How does a small helical protein grip a surface of β-strands where nonpolar side chains lie among charged ones? It has to cover the oily patches while giving nearby charges either a partner or access to water. Our target is a Fusobacterium protein containing a translation elongation factor EFTu/EF1A C-terminal domain.

Target sequence: MNYRDNKICIYVKIKFFEAKRMTKISFSAGNYRPHLVIKNDSEYLGVQFVDGEDFVFGKEILGIVQPIYTEAVDYSKLIQGAEFFILEGKNLVGEGVVIEKFETELC

Starting minibinder, 78 residues: NESEKKQDFLALLMKNIFQEGKRLFKENGIDEKDAGYIREKAYFELRGKKEYMDFSEEELRKVVEKRIEELIEEVKSQ

Here is the predicted structure of the unmutated complex.
Amino acid sequence: MNYRDNKICIYVKIKFFEAKRMTKISFSAGNYRPHLVIKNDSEYLGVQFVDGEDFVFGKEILGIVQPIYTEAVDYSKLIQGAEFFILEGKNLVGEGVVIEKFETELC
Amino acid sequence: NESEKKQDFLALLMKNIFQEGKRLFKENGIDEKDAGYIREKAYFELRGKKEYMDFSEEELRKVVEKRIEELIEEVKSQ
Repeated sequence: MNYRDNKICIYVKIKFFEAKRMTKISFSAGNYRPHLVIKNDSEYLGVQFVDGEDFVFGKEILGIVQPIYTEAVDYSKLIQGAEFFILEGKNLVGEGVVIEKFETELC
Repeated sequence: NESEKKQDFLALLMKNIFQEGKRLFKENGIDEKDAGYIREKAYFELRGKKEYMDFSEEELRKVVEKRIEELIEEVKSQ
């Protein structure tokens, strides 16, 4: 039996605000799981960063995220061009935009 | 099917742009503003090339590498 184990990968262009965190983030470590909130929306979208460019505050960098709670949360609004805030609890740490969303084995 | 093939192609294209770009921008001292410009330009240009959907992974990687190198030279020449 051939199963296709598709994953959802969302490539994002993001910027983390200076003085909102004390430490840099390692995206490839897989331990950074903030919430995204689409601008002018209220739903908290839990995601996990799985890779990205070297972290730097105040500049736009590339990141790759995956939805965490696909069984309970509707991620359909995270499409190309969607703008969002990045939150750690109530702390607004950054913002970004979706470049592209893929559902494939290859991501 | 055709939709699945297209999605696989676009995912592989973006993955190659990320991976080749990361290496080439570091090697050429490309700042993040120019890197962002190059990645976006390469992705949207190459995604429109339907003949690339039939390329092997290595063939696509080489096309991506070449295009990013060309864009790096354009940026450097300005």

All structures and binding effects here come from a computer model, with nothing measured. Each design is compared with the reference, the best design so far.

## Serine at 18

Binder Phe18, on helix 1, rests against target Asp51, Gly52, Leu62 and Ile64. What does F18S do?

It is predicted to bind worse, and Phe18 stays. The model finds no reliable placement for this binder, perhaps because small, polar serine leaves the nonpolar patch uncovered.

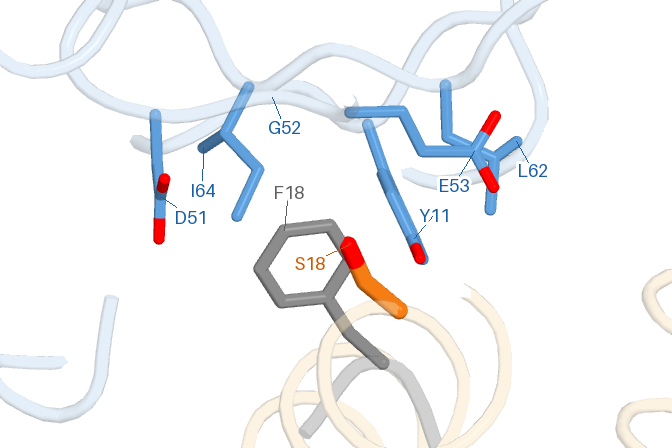
F18S, with the old side chain gray, the new one orange, and target residues including Leu62 and Ile64 blue. These views use one predicted model apiece and draw its polar contacts as dashes; a bond that most other predictions lack is treated as absent in the text.

## Aspartate at 33

Binder Lys33, on helix 2, has no lasting target contact. Can reversing its charge with K33D matter?

The calculation strongly favors it, making this the reference. Asp33 also lacks a steady partner, while binder Met14 gains target Glu100 and binder Ala11 loses target Thr104. These shifts hardly explain the gain; longer-range electrostatics may contribute.

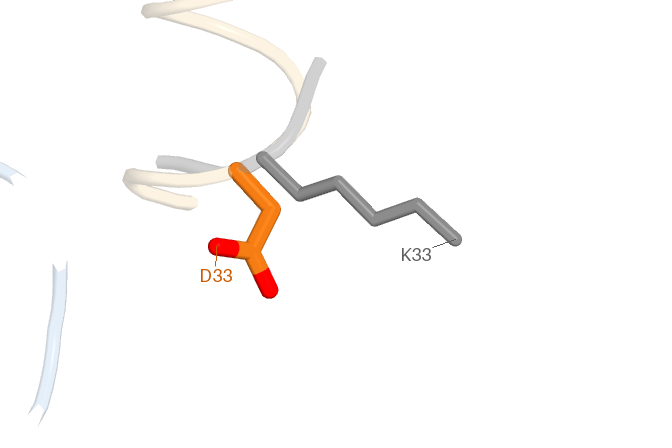
K33D, with no target residue close enough to draw.

## Histidine at 32

Next door, binder Glu32 forms a salt bridge with target Lys59. How does E32H fare?

It is predicted to be beneficial and is carried forward. His32 lies against target Val56, suggesting that a ring against this nonpolar loop residue is worth more than the ion pair.

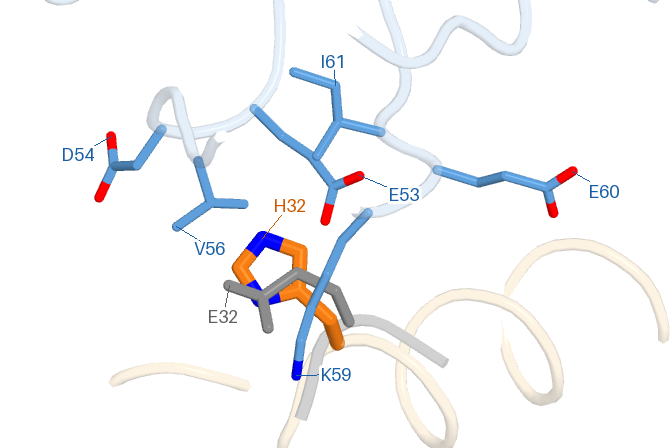
E32H beside target Val56 and Lys59.

## Phenylalanine at 43

Binder Tyr43, on helix 2, touches target Glu100 and hydrogen-bonds to it. What happens when Y43F removes the hydroxyl?

The edit is disfavored by the calculation, so tyrosine remains. The ring still meets Glu100, which points to the missing hydrogen bond as the cost.

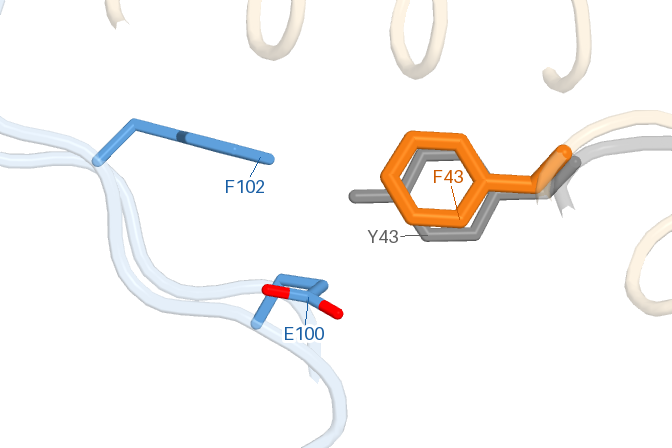
Y43F near target Glu100 and Phe102.

## Positions 42 and 77

Neither binder Ala42, on helix 2, nor Ser77, on helix 4, steadily touches the target. What would you expect from A42L+S77N?

The pair is predicted to be strongly deleterious and is dropped. No dependable binding arrangement emerges. Bulkier leucine might disturb the binder's own packing, but contacts offer no explanation, and either edit could be responsible.

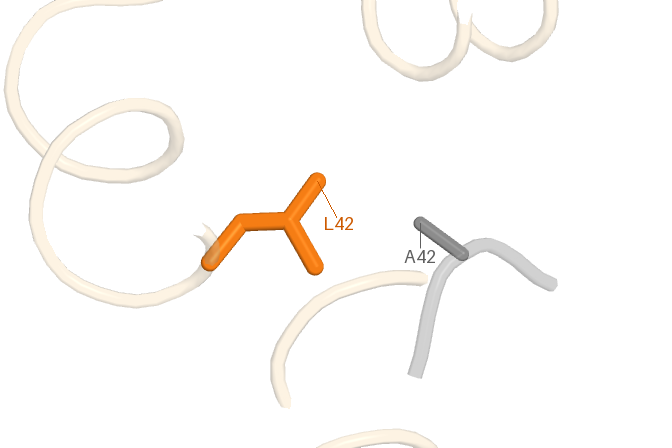
A42L overlaid on the reference pose, with no target residue close enough to draw.

## Tyrosine at 7

Binder Gln7, on helix 1, hydrogen-bonds to the backbone of target Glu103. How does Q7Y compare?

This design is predicted to bind far worse, and Gln7 stays. Yet Tyr7 bonds to the backbones of target Lys101 and Glu103 and leans on Phe102 and Glu103. The added contacts leave the result unexplained.

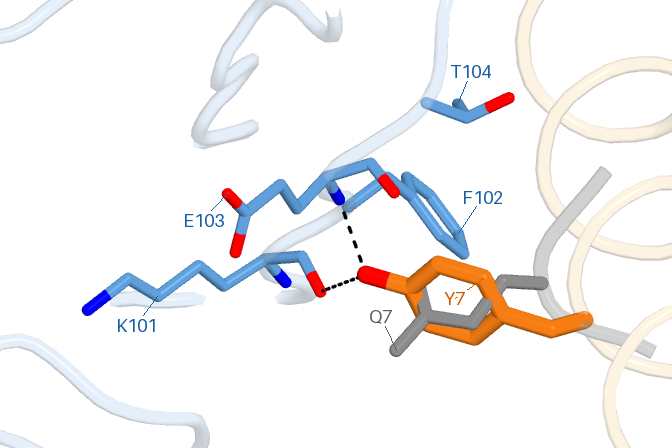
Q7Y alongside target Lys101, Phe102 and Glu103.

## Positions 3 and 32

Binder Ser3, on helix 1, has no regular target partner, while His32 touches target Val56. Where does S3A+H32E lead?

The calculation disfavors it, leaving the reference unchanged. Ala3 remains unengaged, and Glu32 only grazes target Val56, Lys59, Glu60 and Ile61. Losing histidine's packing is a likely cause, given the earlier E32H result, though S3A may contribute.

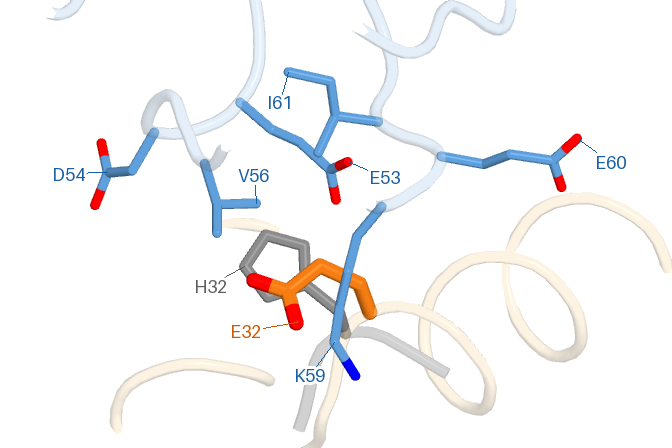
H32E near target Val56, Lys59, Glu60 and Ile61.

## Arginine at 18

Binder Phe18 touches acidic Asp51 as well as Gly52, Leu62 and Ile64 on the target. What if F18R puts a positive charge there?

Predicted binding is much worse, so Phe18 is retained. Arg18 pairs with Asp51 and touches Leu62, but binder Lys22 loses its own bridge to Asp51, among other shifts. Arginine seems to take over an existing partner while covering less nonpolar surface.

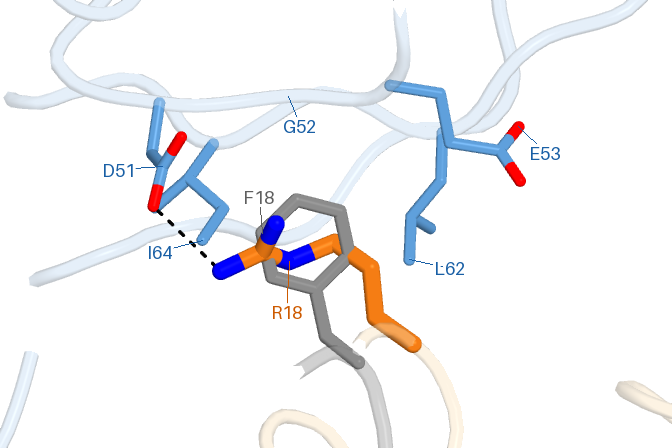
F18R with target Asp51, Leu62 and Ile64.

## Positions 36 and 44

Binder Gly36 and Phe44, both on helix 2, make no persistent target contact. What comes of G36H+F44E?

The pair is predicted to bind better, and both edits enter the reference. His36 nestles among target Lys13, Glu53, Glu60, Ile61 and Leu62, hydrogen-bonding to both glutamates and the Glu60 backbone. Glu44 finds no steady partner. Filling unused space at 36 is a plausible reason, but packing also shifts elsewhere, and neither edit is tested alone.

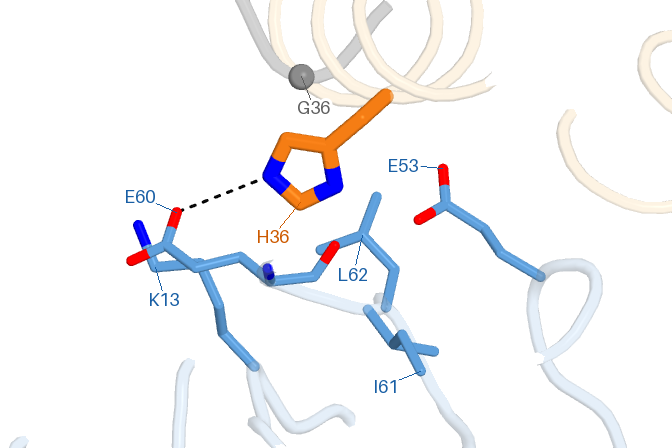
G36H among target Lys13, Glu53, Glu60, Ile61 and Leu62.

## Positions 10 and 22

On helix 1, binder Leu10 sits against target Phe102, and binder Lys22 pairs with target Asp51. What is the effect of L10V+K22V?

It is heavily disfavored by the calculation and set aside. The model cannot place the binder with confidence. Shorter reach, a lost charge and valine's modest helix propensity could each play a part.

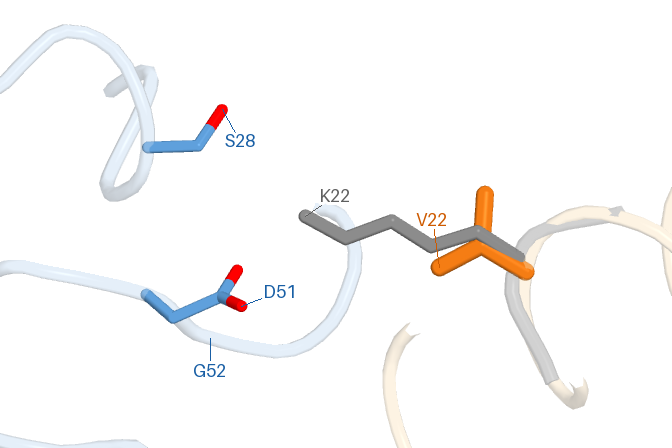
K22V overlaid on the reference pose, near target Ser28, Asp51 and Gly52.

## Leucine at 18

Binder Phe18 now touches target Tyr11, Asp51 through Glu53, and Leu62 through Ile64. How does F18L perform?

It is predicted to be neutral, and the reference keeps Phe18. Leu18 contacts Asp51, Gly52 and Ile64, while binder Lys22 gains a hydrogen bond to the target's Gly52 backbone. Nonpolar bulk apparently matters more here than aromaticity.

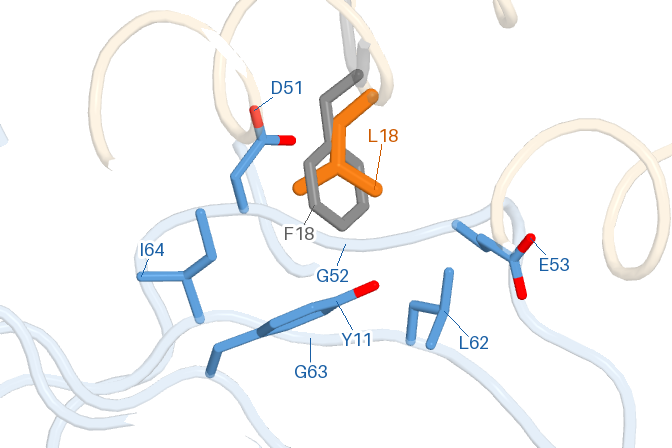
F18L with target Asp51, Gly52 and Ile64.

## Positions 8 and 36

Binder Asp8, on helix 1, pairs with target Arg4, hydrogen-bonds to Thr104 and touches Leu106. Binder His36 bonds to target Glu53 and Glu60. What follows from D8E+H36K?

A strongly deleterious effect is predicted, and neither edit is kept. Glu8 merely brushes Leu106, and binder Glu4 loses target Arg4. Lys36 forms a salt bridge with Glu60 but lacks histidine's other partners. One ion pair probably cannot repay losses at both sites.

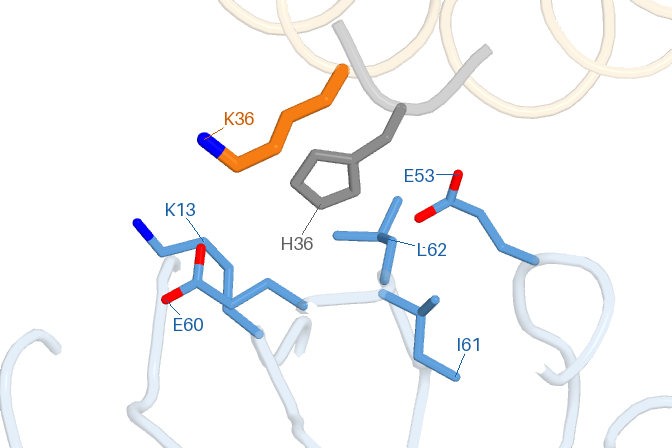
H36K beside target Glu53 and Glu60.

## Position 7 in a new setting

Binder Gln7 still bonds to the backbone of target Glu103. What does Q7Y do now that the binder carries G36H+F44E?

This time the prediction is neutral, and Gln7 remains. Tyr7 touches target Phe102 and Glu103 without the backbone bonds. Contacts do not explain the difference, but an edit's computed effect evidently can depend on the rest of the binder.

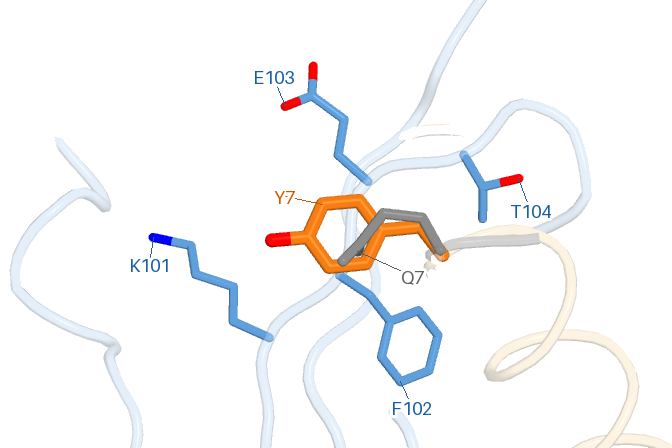
Q7Y near target Phe102 and Glu103.

## Aspartate at 35

Binder Ala35, on helix 2, lies just within reach of target Glu53. What does A35D bring?

The design is predicted to bind much worse, so alanine stays. Asp35 puts its carboxylate close to that of Glu53, and repulsion is the likely penalty.

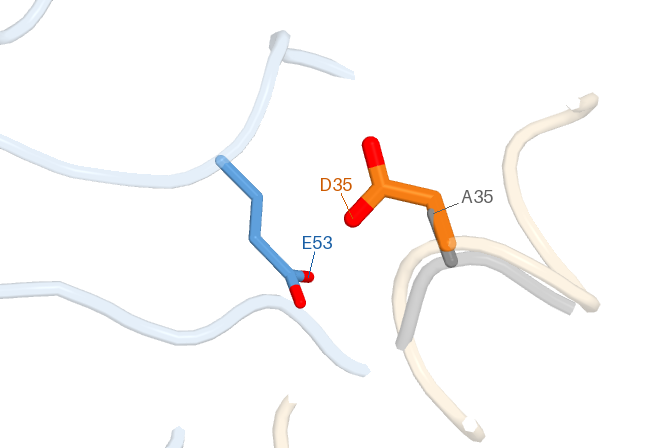
A35D next to target Glu53.

## Tyrosine at 18

Binder Phe18 covers the target patch around Tyr11, Gly52, Leu62 and Ile64. What changes when F18Y adds a hydroxyl?

The calculation disfavors the edit, and it is dropped. Tyr18 keeps those partners, but among other shifts, binder His36 loses its packing against target Glu53 and its bond to the Glu60 backbone. Accommodating a polar group may unsettle neighboring contacts, consistent with this position's apparent preference for nonpolar side chains.

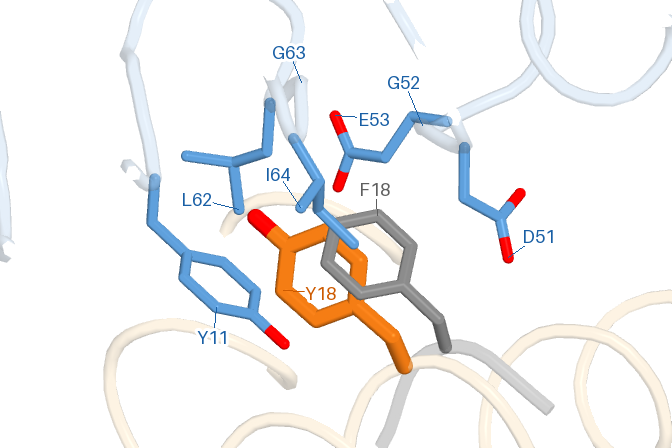
F18Y with target Tyr11, Gly52, Leu62 and Ile64.

## Glutamate at 8

Binder Asp8 engages target Arg4, Thr104 and Leu106. What does D8E do alone?

It is predicted to be neutral, leaving Asp8 in place. Glu8 keeps only Leu106, so the polar contacts seem dispensable. The earlier D8E+H36K penalty therefore probably comes from H36K, alone or in combination.

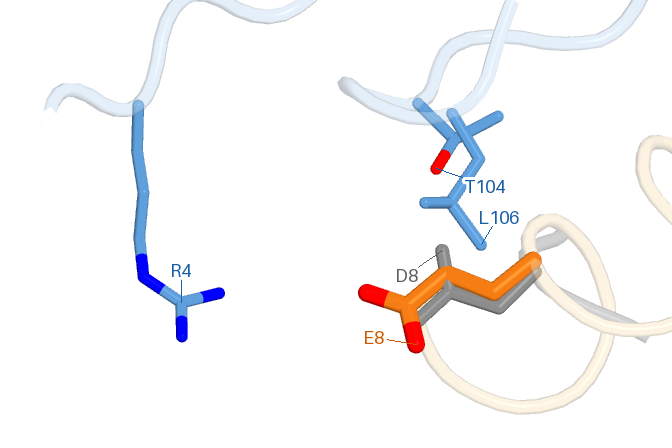
D8E near target Arg4, Thr104 and Leu106.

## Positions 14 and 22

Binder Met14, on helix 1, lies against target Tyr11, Ile64 and Phe102, while binder Lys22 pairs with target Asp51. How does M14V+K22R fare?

The calculation favors it, and it becomes the reference. Both new residues keep the same partners, and binder Ala11 regains target Phe102. Compact valine may let the helix settle more snugly, and arginine may suit the carboxylate better, but their contributions cannot be separated.

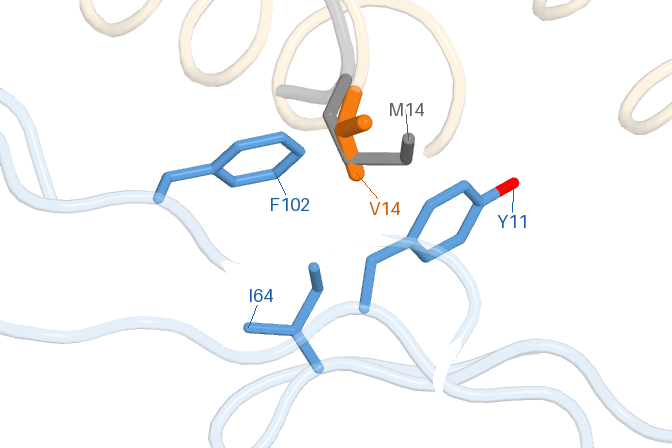
M14V against target Tyr11, Ile64 and Phe102.

## What this target wants

The best design carries M14V+K22R+E32H+K33D+G36H+F44E. It is predicted to bind far better than the start, with a confidently modelled interface.

Final sequence: NESEKKQDFLALLVKNIFQEGRRLFKENGIDHDDAHYIREKAYEELRGKKEYMDFSEEELRKVVEKRIEELIEEVKSQ

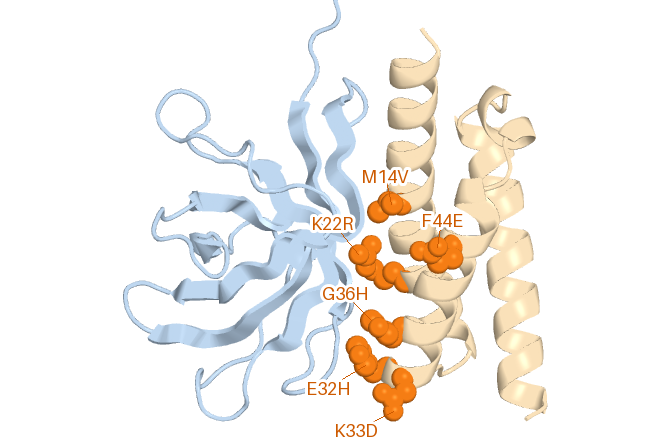
The final complex, with the target pale blue, the binder pale orange and side chains that differ from the start as orange spheres.

Along binder helix 1, the predictions favor a nonpolar face. Leu10, Ala11 and Val14 gather around target Phe102, and phenylalanine at 18 covers target Leu62 and Ile64, with leucine a comparable alternative. On either side, binder Gln7 bonds to the target backbone and Arg22 pairs with target Asp51.

Along helix 2, they favor matched polar groups: histidines at 32 and 36 near target Val56 and Glu60, aspartate at 33, which pairs with target Lys59 in the final model, and the hydroxyl of Tyr43 for target Glu100. Binder Arg39, Glu40 and Arg47, never edited, form bridges to target Glu53, Lys13 and Glu100, respectively.

The predictions argue against serine, arginine or tyrosine at binder position 18, aspartate at 35, and probably lysine at 36. They also disfavor L10V+K22V and A42L+S77N as pairs, and find tyrosine at 7 neutral at best, despite its added contacts.